# Side-chain swaps in a nanobody against a Bacteroidota protein phosphatase

This site on a Bacteroidota protein phosphatase puts a glutamate and an arginine right beside exposed leucines and aromatic rings. A binder has to cover the greasy surface while giving the charged groups partners to replace the water they lose. All structures and binding effects described here are computed, and none are measured.

Target, possibly one domain of the protein: MEIQLPVNCNEIGNRDSNEDTIYPAIPTKDTRLFMVCDGVGGQAKGELASRLVCNEMASFINDNPPRGVHTYWFEALEFVENKFREHLKNFPESKGMASTLSLLYIGGHAGKVQVAWLGDSRIYHIRDGEILYRTKDHSVVEAMLDMGEITQQEAKHHPKRHIITRAINGLNPSKPDVKTIENLQENDFFMLCSDGVLENMDEEKIGNWFKKEIPVEKISAMIKAEANGNTKDNYSFYLIKIDKI

Starting nanobody: EVQLLESGGGLVQAGDSLRLSCAASGRPIILYIIGWFRQAPGKEREFVAAIDGLTGSTYYADSVKGRFTISRDNAKNTVYLQMNSLKPEDTAIYYCAAYKGVNVSEGPPPSLYRYWGQGTQVTVSS

The two are predicted to dock like this:
């Protein structure tokens, strides 16, 4: 499977610090691992947390090439959680640091895509303006939606809309959610993003911008133009387009 | 955001040693990969060495491997470049720079470093 040159963005927005981390900083057409992580904790804790997740996940994958099974990602996350515990042992002042994970891996036989996530950073699979798959947030409002306690309209402005229910924090080991995406087509897009991107992105914009003929560079420019001066949070994304199956 | 101040440059003879310091302020170096770069007159800025403030991982250009050692002191918020067996071709302005991100293999290229010091002159006479 061949991809176009991926593009990314990692901007501070209207915040005092950028607690998002992306991996890799400079992609190639041969890049097969992508991450967007949103750190939380304040006082440099979020910056350190998201950086530690990306660094240790990339290090694990470099030393232990991905197998095609979902349990591989459970092992990878366990390794990263152990690295958090070691850091907290040596630097107790980092207590309270946490990070989301959104991860996309292109590999294995048959050109499969695996996604793994924990928290409310999202991964989209888009085909010619239509969202075929979107990761489900680990958030309070998502849980309320699932139980029928609120509507989607109520969730958009809910007082607890920013509260995540799962994160990497070095406490008890947790499993990421994992999905294998099959039935890929030429011109399919993937987007990994932190929640800051979603302040100015909706399904109408996705439908208008993510057309099969549009290169990722142009979509990136449109997202940045919408976010510039208008986004309160850090905003980060990765855009990937399939060139050949 | 982070501010960087180099010191320790000077005039030395070939074969001598020199230690450069990069003192950081405003932000802790644990958040960054700190790199040293150098630029001779009329030449492009080139990578010398880098250290990850978080992990302590180090990276060196081939031209300085075995002669230069980069180290950090997180408590003093300072990165050091120990330069041994200096040659006239090491003559340059040396800059420290900071990059907030992840790098797993080779040191980050100059385009990723957002914060730069003012530089310190190193002159090696034959």
């Amino acid at each position: 499977m061949e991809i176009q040159l991926p593009v990314n963005c990692n901007e501070i927005g209207n915040r005092d610090s950028n607690e998002d981390t992306i991996y890799p900083a400079i992609p190639t057409k041969d890049t097969r691992l992508f991450m967007v992580c949103d750190g939380v904790g304040g006082q440099a804790k979020g910056e350190l947390a998201s950086r530690l997740v990306c660094n240790e996940m990339a290090s694990f994958i470099n030393d232990n090439p991905p197998r095609g099974v979902h349990t591989y990602w459970f092992e990878a996350l366990e390794f990263v959680e152990n690295k958090f515990r070691e850091h907290l042992k040596n630097f107790p002042e980092s207590k309270g640091m946490a990070s989301t994970l959104s991860l996309l891996y292109i590999g294995g036989h048959a050109g499969k895509v695996q996604v793994a996530w924990l928290g409310d950073s999202r991964i989209y699979h888009i085909r010619d303006g239509e969202i075929l798959y979107r990761t489900k947030d680990h958030s309070v409002v998502e849980a309320m939606l699932d139980m029928g306690e609120i509507t989607q309209q109520e969730a958009k402005h809910h007082p607890k809309r920013h509260i995540i229910t799962r994160a990497i924090n070095g406490l008890n080991p947790s499993k990421p959610d994992v999905k294998t995406i099959e039935n890929l087509q030429e011109n399919d897009f993937f987007m990994l993003c932190s929640d800051g991107v979603l302040e100015n992105m909706d399904e109408e914009k996705i439908g208008n911008w993510f057309k099969k003929e549009i290169p990722v560079e142009k979509i990136s420019a449109m997202i940045k133009a919408e976010a510039n001066g208008n986004t309160k949070d850090n905003y980060s994304f990765y855009l990937i387009k399939i060139d050949k199956i | 955001e982070v501010q960087l101040l180099e010191s320790g440059g000077g005039l030395v003879q070939a074969g001598d040693s020199l230690r450069l310091s990069c003192a950081a302020s405003g932000r802790p170096i644990i958040l960054y990969i700190i790199g040293w770069f150098r630029q001779a007159p009329g030449k492009e800025r080139e990578f010398v060495a880098a250290i990850d403030g978080l992990t302590g991982s180090t990276y060196y250009a081939d031209s300085v491997k075995g002669r230069f050692t980069i180290s950090r002191d997180n408590a003093k918020n300072t990165v050091y470049l120990q330069m041994n067996s200096l040659k006239p071709e090491d003559t340059a302005i040396y800059y420290c720079a900071a990059y907030k991100g992840v790098n797993v293999s080779e040191g980050p290229p100059p385009s990723l470093y957002r914060y730069w010091g003012q530089g310190t002159q190193v002159t090696v006479s034959s």

Numbering runs sequentially along each chain and follows no antibody scheme. Each step is compared with the parent sequence, the best design up to that point, and its swaps are carried forward only where stated.

## Step 1: L54T and V102Y

L54T with V102Y in the binder is expected to lower affinity sharply. In the parent sequence, L54 in CDR2 rests on target L48 and L52, while V102 in CDR3 sits against target Y23, C54 and N55. The variant has no reliable binding pose. Threonine offers less hydrophobic surface and tyrosine needs much more room, so either could be responsible.

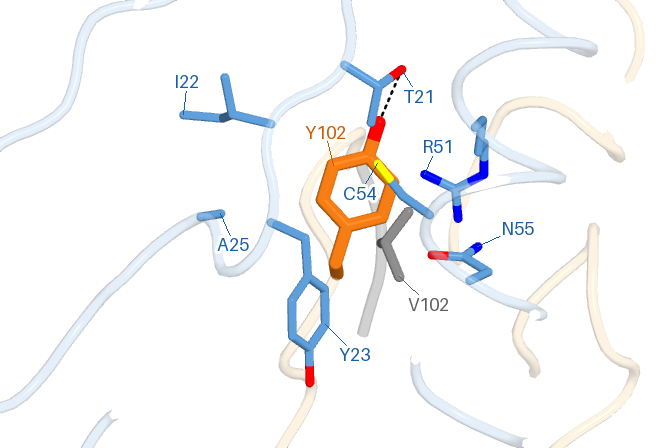
V102Y near target Y23, C54 and N55, with the old side chain gray, the new one orange and target residues blue. Dashes in these pictures mark polar contacts in a single prediction; a bond that most other predictions lack is treated as absent in the text.

## Step 2: R27Q and D52T

If R27Q and D52T were made, binding would probably be severely compromised, according to the prediction. Binder R27 in CDR1 forms a salt bridge with target E47, and binder D52 in CDR2 forms one with target R51. Neutral replacements cannot keep that charge pairing, which may be why the nanobody's placement becomes uncertain. Their separate costs are unknown.

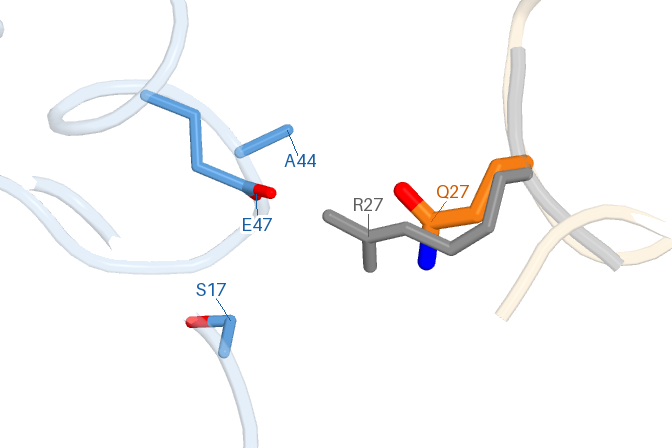
R27Q, laid onto the parent's pose, near target A44 and E47.

## Step 3: Y32S

Y32S in the binder's CDR1 strongly disfavors predicted binding. The tyrosine only grazes target R51, yet with serine no dependable pose emerges. So light a contact does not explain the loss, though the ring might support the binder's own loops.

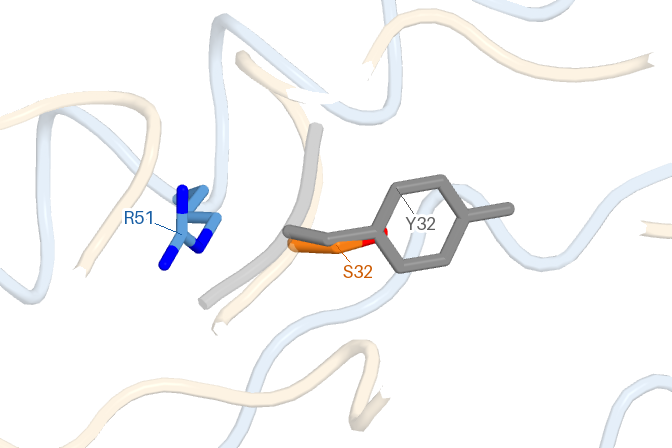
Y32S beside target R51.

## Step 4: L31Q

L31Q in the binder is expected to reduce affinity greatly. This CDR1 leucine lies against target A44, E47 and L48, and the glutamine variant cannot be placed with confidence. The likely problem is a polar amide where a hydrocarbon covered the target.

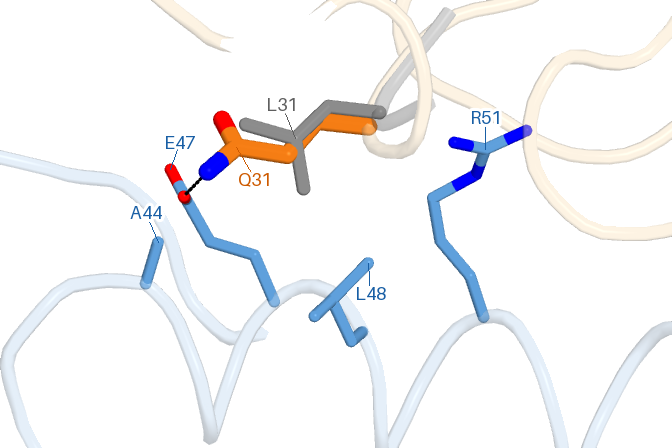
L31Q with target A44, E47, L48 and R51.

## Step 5: L31E

With L31E in the binder, modelled binding would probably be badly weakened. Leucine's fit against target A44, E47 and L48 again gives way to an unresolved pose. Glutamate may be repelled by target E47, but neutral glutamine also fares badly, so losing leucine is the simpler explanation.

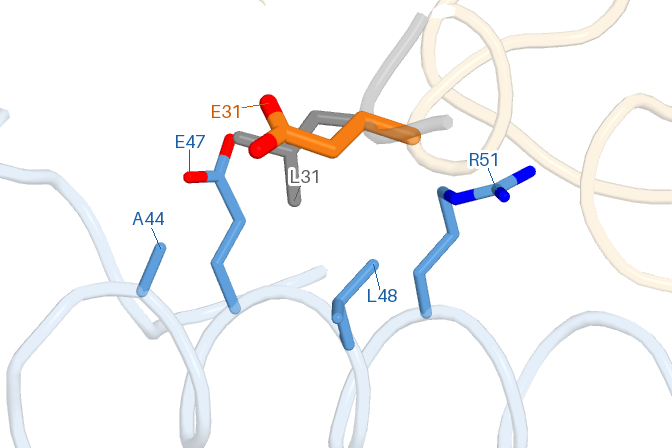
L31E with target A44, E47, L48 and R51.

## Step 6: V102L

V102L in the binder's CDR3 heavily disfavors computed binding. Valine nestles against target Y23, C54 and N55, whereas leucine yields no convincing complex. Both are hydrophobic, which suggests that shape matters here: leucine reaches farther and branches one carbon later.

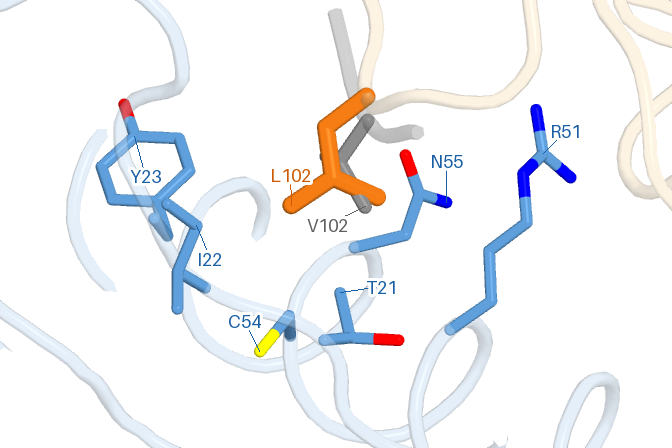
V102L among target Y23, R51, C54 and N55.

## Step 7: Y99D

Y99D in the binder is expected to cut affinity steeply. Y99 in CDR3 just brushes target A25, and the aspartate variant has no settled pose. That contact hardly accounts for the result. Trading a large ring for a small charge may disturb the loop itself.

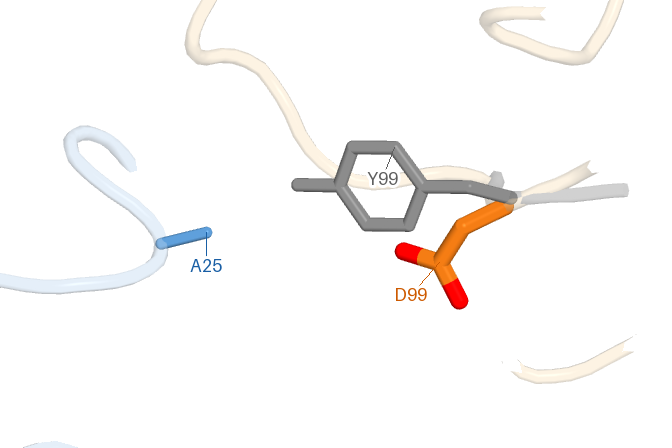
Y99D beside target A25.

## Step 8: I30S and L54Q

If I30S and L54Q were made, predicted binding would probably improve. In CDR1, I30 leans on target F91, while serine only skims target L48 and R51. In CDR2, Q54 keeps leucine's contact with target L52 and hydrogen bonds to target R51 and the backbone of L48. Binder D52 also gains a hydrogen bond to target N55.

The new polar contacts plausibly outweigh the lost hydrophobic one, although neither swap is tested alone. Both enter the parent sequence.

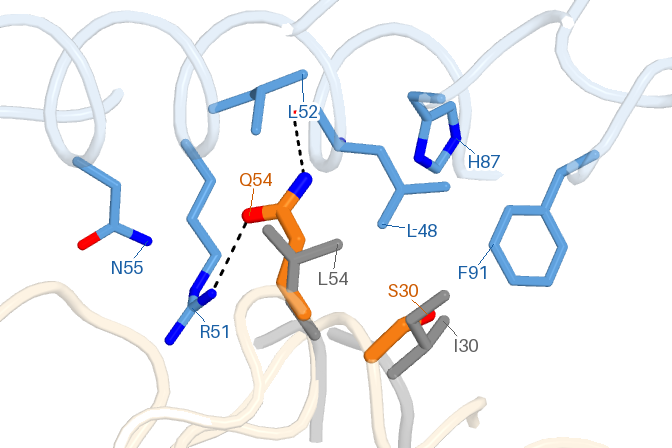
L54Q and I30S with target L48, R51, L52, N55 and F91.

## Step 9: P109Y

P109Y in the binder's CDR3 is predicted to disfavor binding strongly. In the current parent sequence, proline makes only glancing contact with target I26, and tyrosine leaves the binding mode undefined. The contact offers little explanation, but lost backbone rigidity or added bulk could matter.

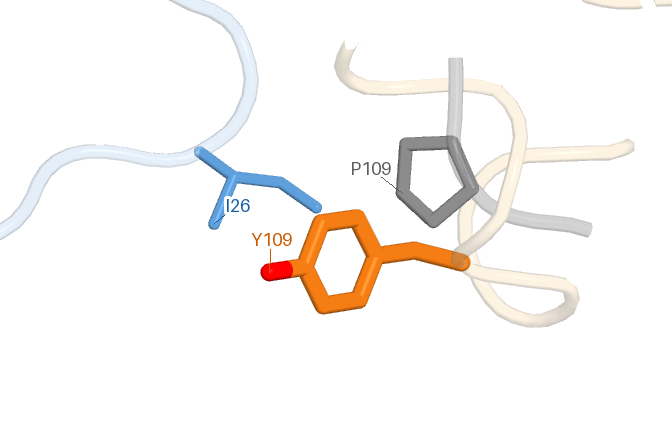
P109Y beside target I26.

## Step 10: S30L

S30L in the binder is expected to raise affinity. Serine sits at the fringe of target L48 and R51, whereas leucine reaches target F91, restoring the kind of contact isoleucine had. Covering an aromatic ring with an aliphatic side chain is a plausible source of the gain. L30 joins the parent sequence.

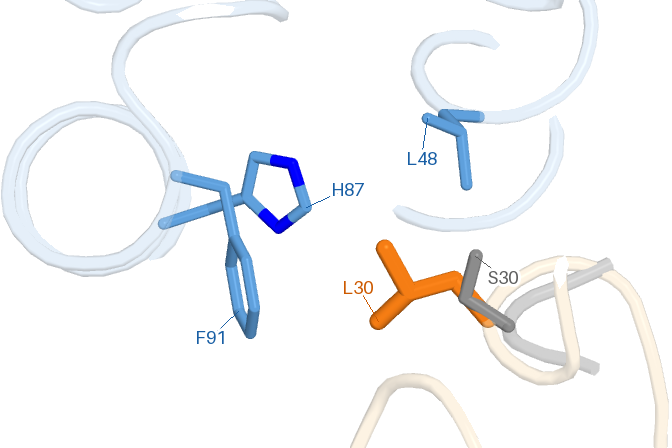
S30L near target L48, H87 and F91.

## Step 11: T55V

With T55V in the binder, computed binding would probably be stronger. Both side chains at this CDR2 position lie against target N55, so the contacts do not explain the difference. Valine replaces a hydroxyl with a methyl in nearly the same shape, perhaps making burial cheaper. V55 is carried forward.

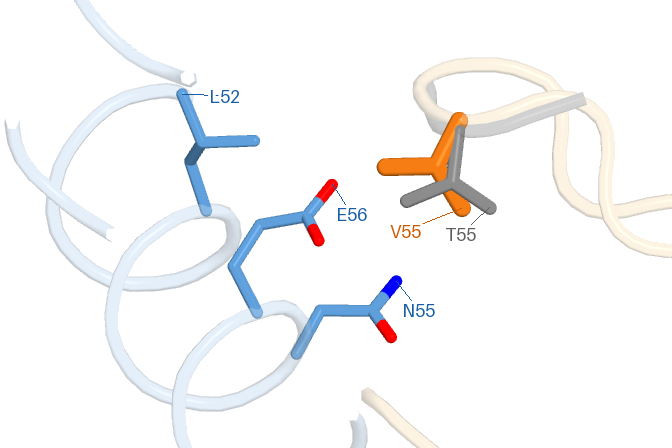
T55V near target L52, N55 and E56.

## Step 12: Y99Q

Y99Q in the binder's CDR3 disfavors predicted binding. Tyrosine's light touch on target A25 disappears, and glutamine finds no lasting partner. Next door, binder K100 loses its hydrogen bond to the target N18 backbone and its close fit against target E47.

Binder Q54 gains contact with target R51 and hydrogen bonds to target N55 and the L52 backbone, but these apparently do not compensate. Tyrosine may help hold K100 in position.

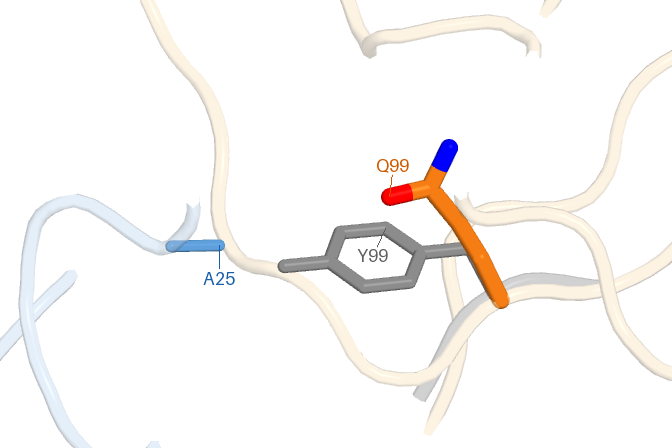
Y99Q beside target A25.

## Step 13: L31W

L31W in the binder is expected to lower affinity drastically. Leucine fits against target E47 and L48 while its backbone hydrogen bonds to target R51. Tryptophan gives no trustworthy pose. Taken with the polar swaps, this suggests that the position needs moderate size as well as hydrophobicity.

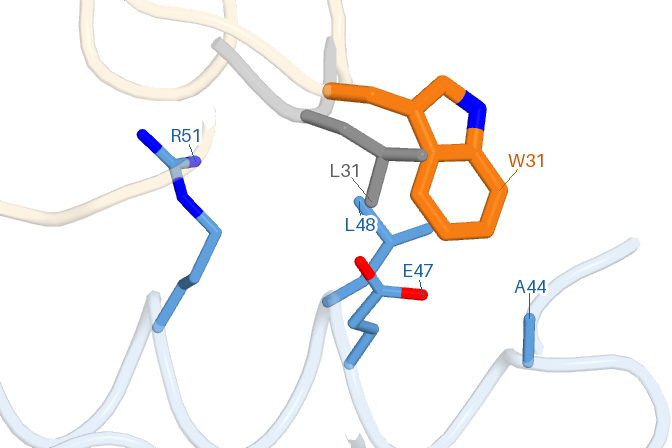
L31W with target A44, E47, L48 and R51.

## Step 14: G101A and V102N

If G101A and V102N were made, modelled binding would probably suffer greatly. The backbone of binder G101 hydrogen bonds to target R51, and binder V102 contacts target Y23, R51, C54 and N55. The variant's position on the target is uncertain. An added methyl could strain the loop, and asparagine could be too polar for valine's place, but this step cannot separate the two.

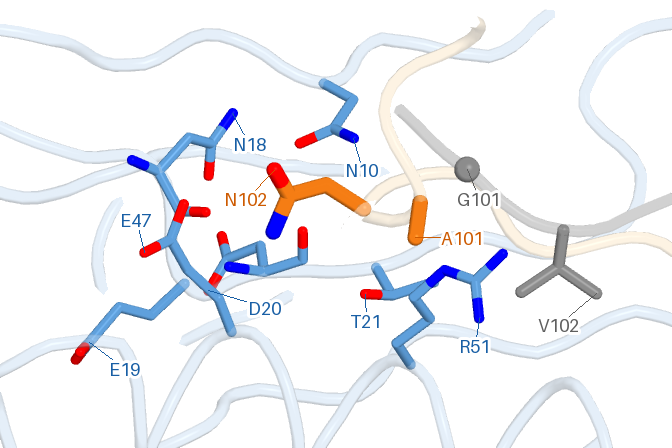
V102N and G101A, laid onto the parent's pose, near target N18, T21, E47 and R51.

## Step 15: G101S

G101S in the binder's CDR3 strongly disfavors computed binding. Its backbone hydrogen bond to target R51 survives. Binder L30 even adds a backbone hydrogen bond to that arginine, while binder Q54 settles against it and bonds to the target L52 backbone. These contacts do not explain the drop. The loop may need glycine's small size or backbone freedom.

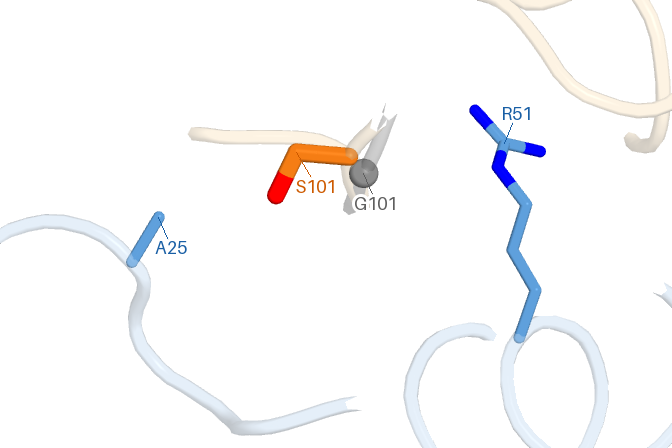
G101S near target A25 and R51.

## Step 16: R27H and Y99W

R27H with Y99W in the binder is expected to weaken affinity severely. Histidine, shorter and mostly neutral, reduces the salt bridge with target E47 to a faint contact. Tryptophan meets target A25 more fully than tyrosine does, but binder K100 loses, and binder Q54 gains, the same contacts as in step 12. A poorer grip on target E47 is a reasonable inference, without blaming either swap alone.

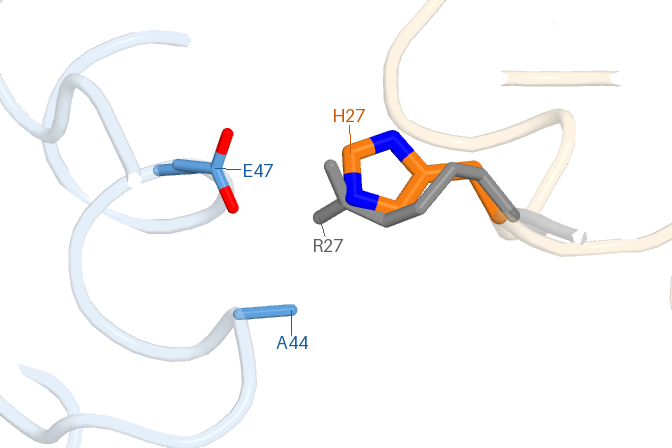
R27H near target A44 and E47.

## The resulting design

The best design comes from step 11. It carries I30L, L54Q and T55V relative to the start and is predicted to bind far better, with a confidently modelled interface.

Final nanobody: EVQLLESGGGLVQAGDSLRLSCAASGRPILLYIIGWFRQAPGKEREFVAAIDGQVGSTYYADSVKGRFTISRDNAKNTVYLQMNSLKPEDTAIYYCAAYKGVNVSEGPPPSLYRYWGQGTQVTVSS

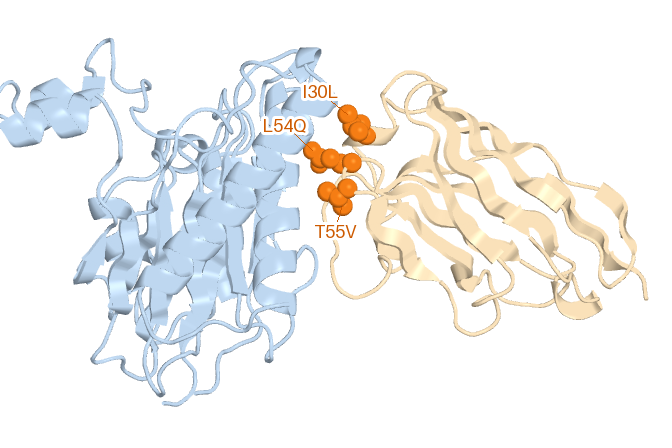
The whole final complex, with the target pale blue, the binder pale orange and the I30L, L54Q and T55V side chains as orange spheres.

## What this target wants from a binder

The predictions favor complementary charges around the target's E47 and R51. Binder R27 and K100 pair with the glutamate. The arginine takes a salt bridge from binder D52 and hydrogen bonds from binder Q54 and the backbones of L31 and G101.

Around that polar center, they favor well-fitted aliphatic side chains on the binder: L30 against target L48 and F91, L31 against E47 and L48, V55 against N55, and V102 against Y23 and C54. Binder V104 extends the coverage to target A58, and binder L112 covers target A25 and I26.

They argue against polar or very bulky residues at binder position 31, enlarging G101 or V102, and neutralizing R27 and D52 together. They also favor keeping binder Y32, Y99 and P109, where even a light contact with the target does not mean the residue is free to change.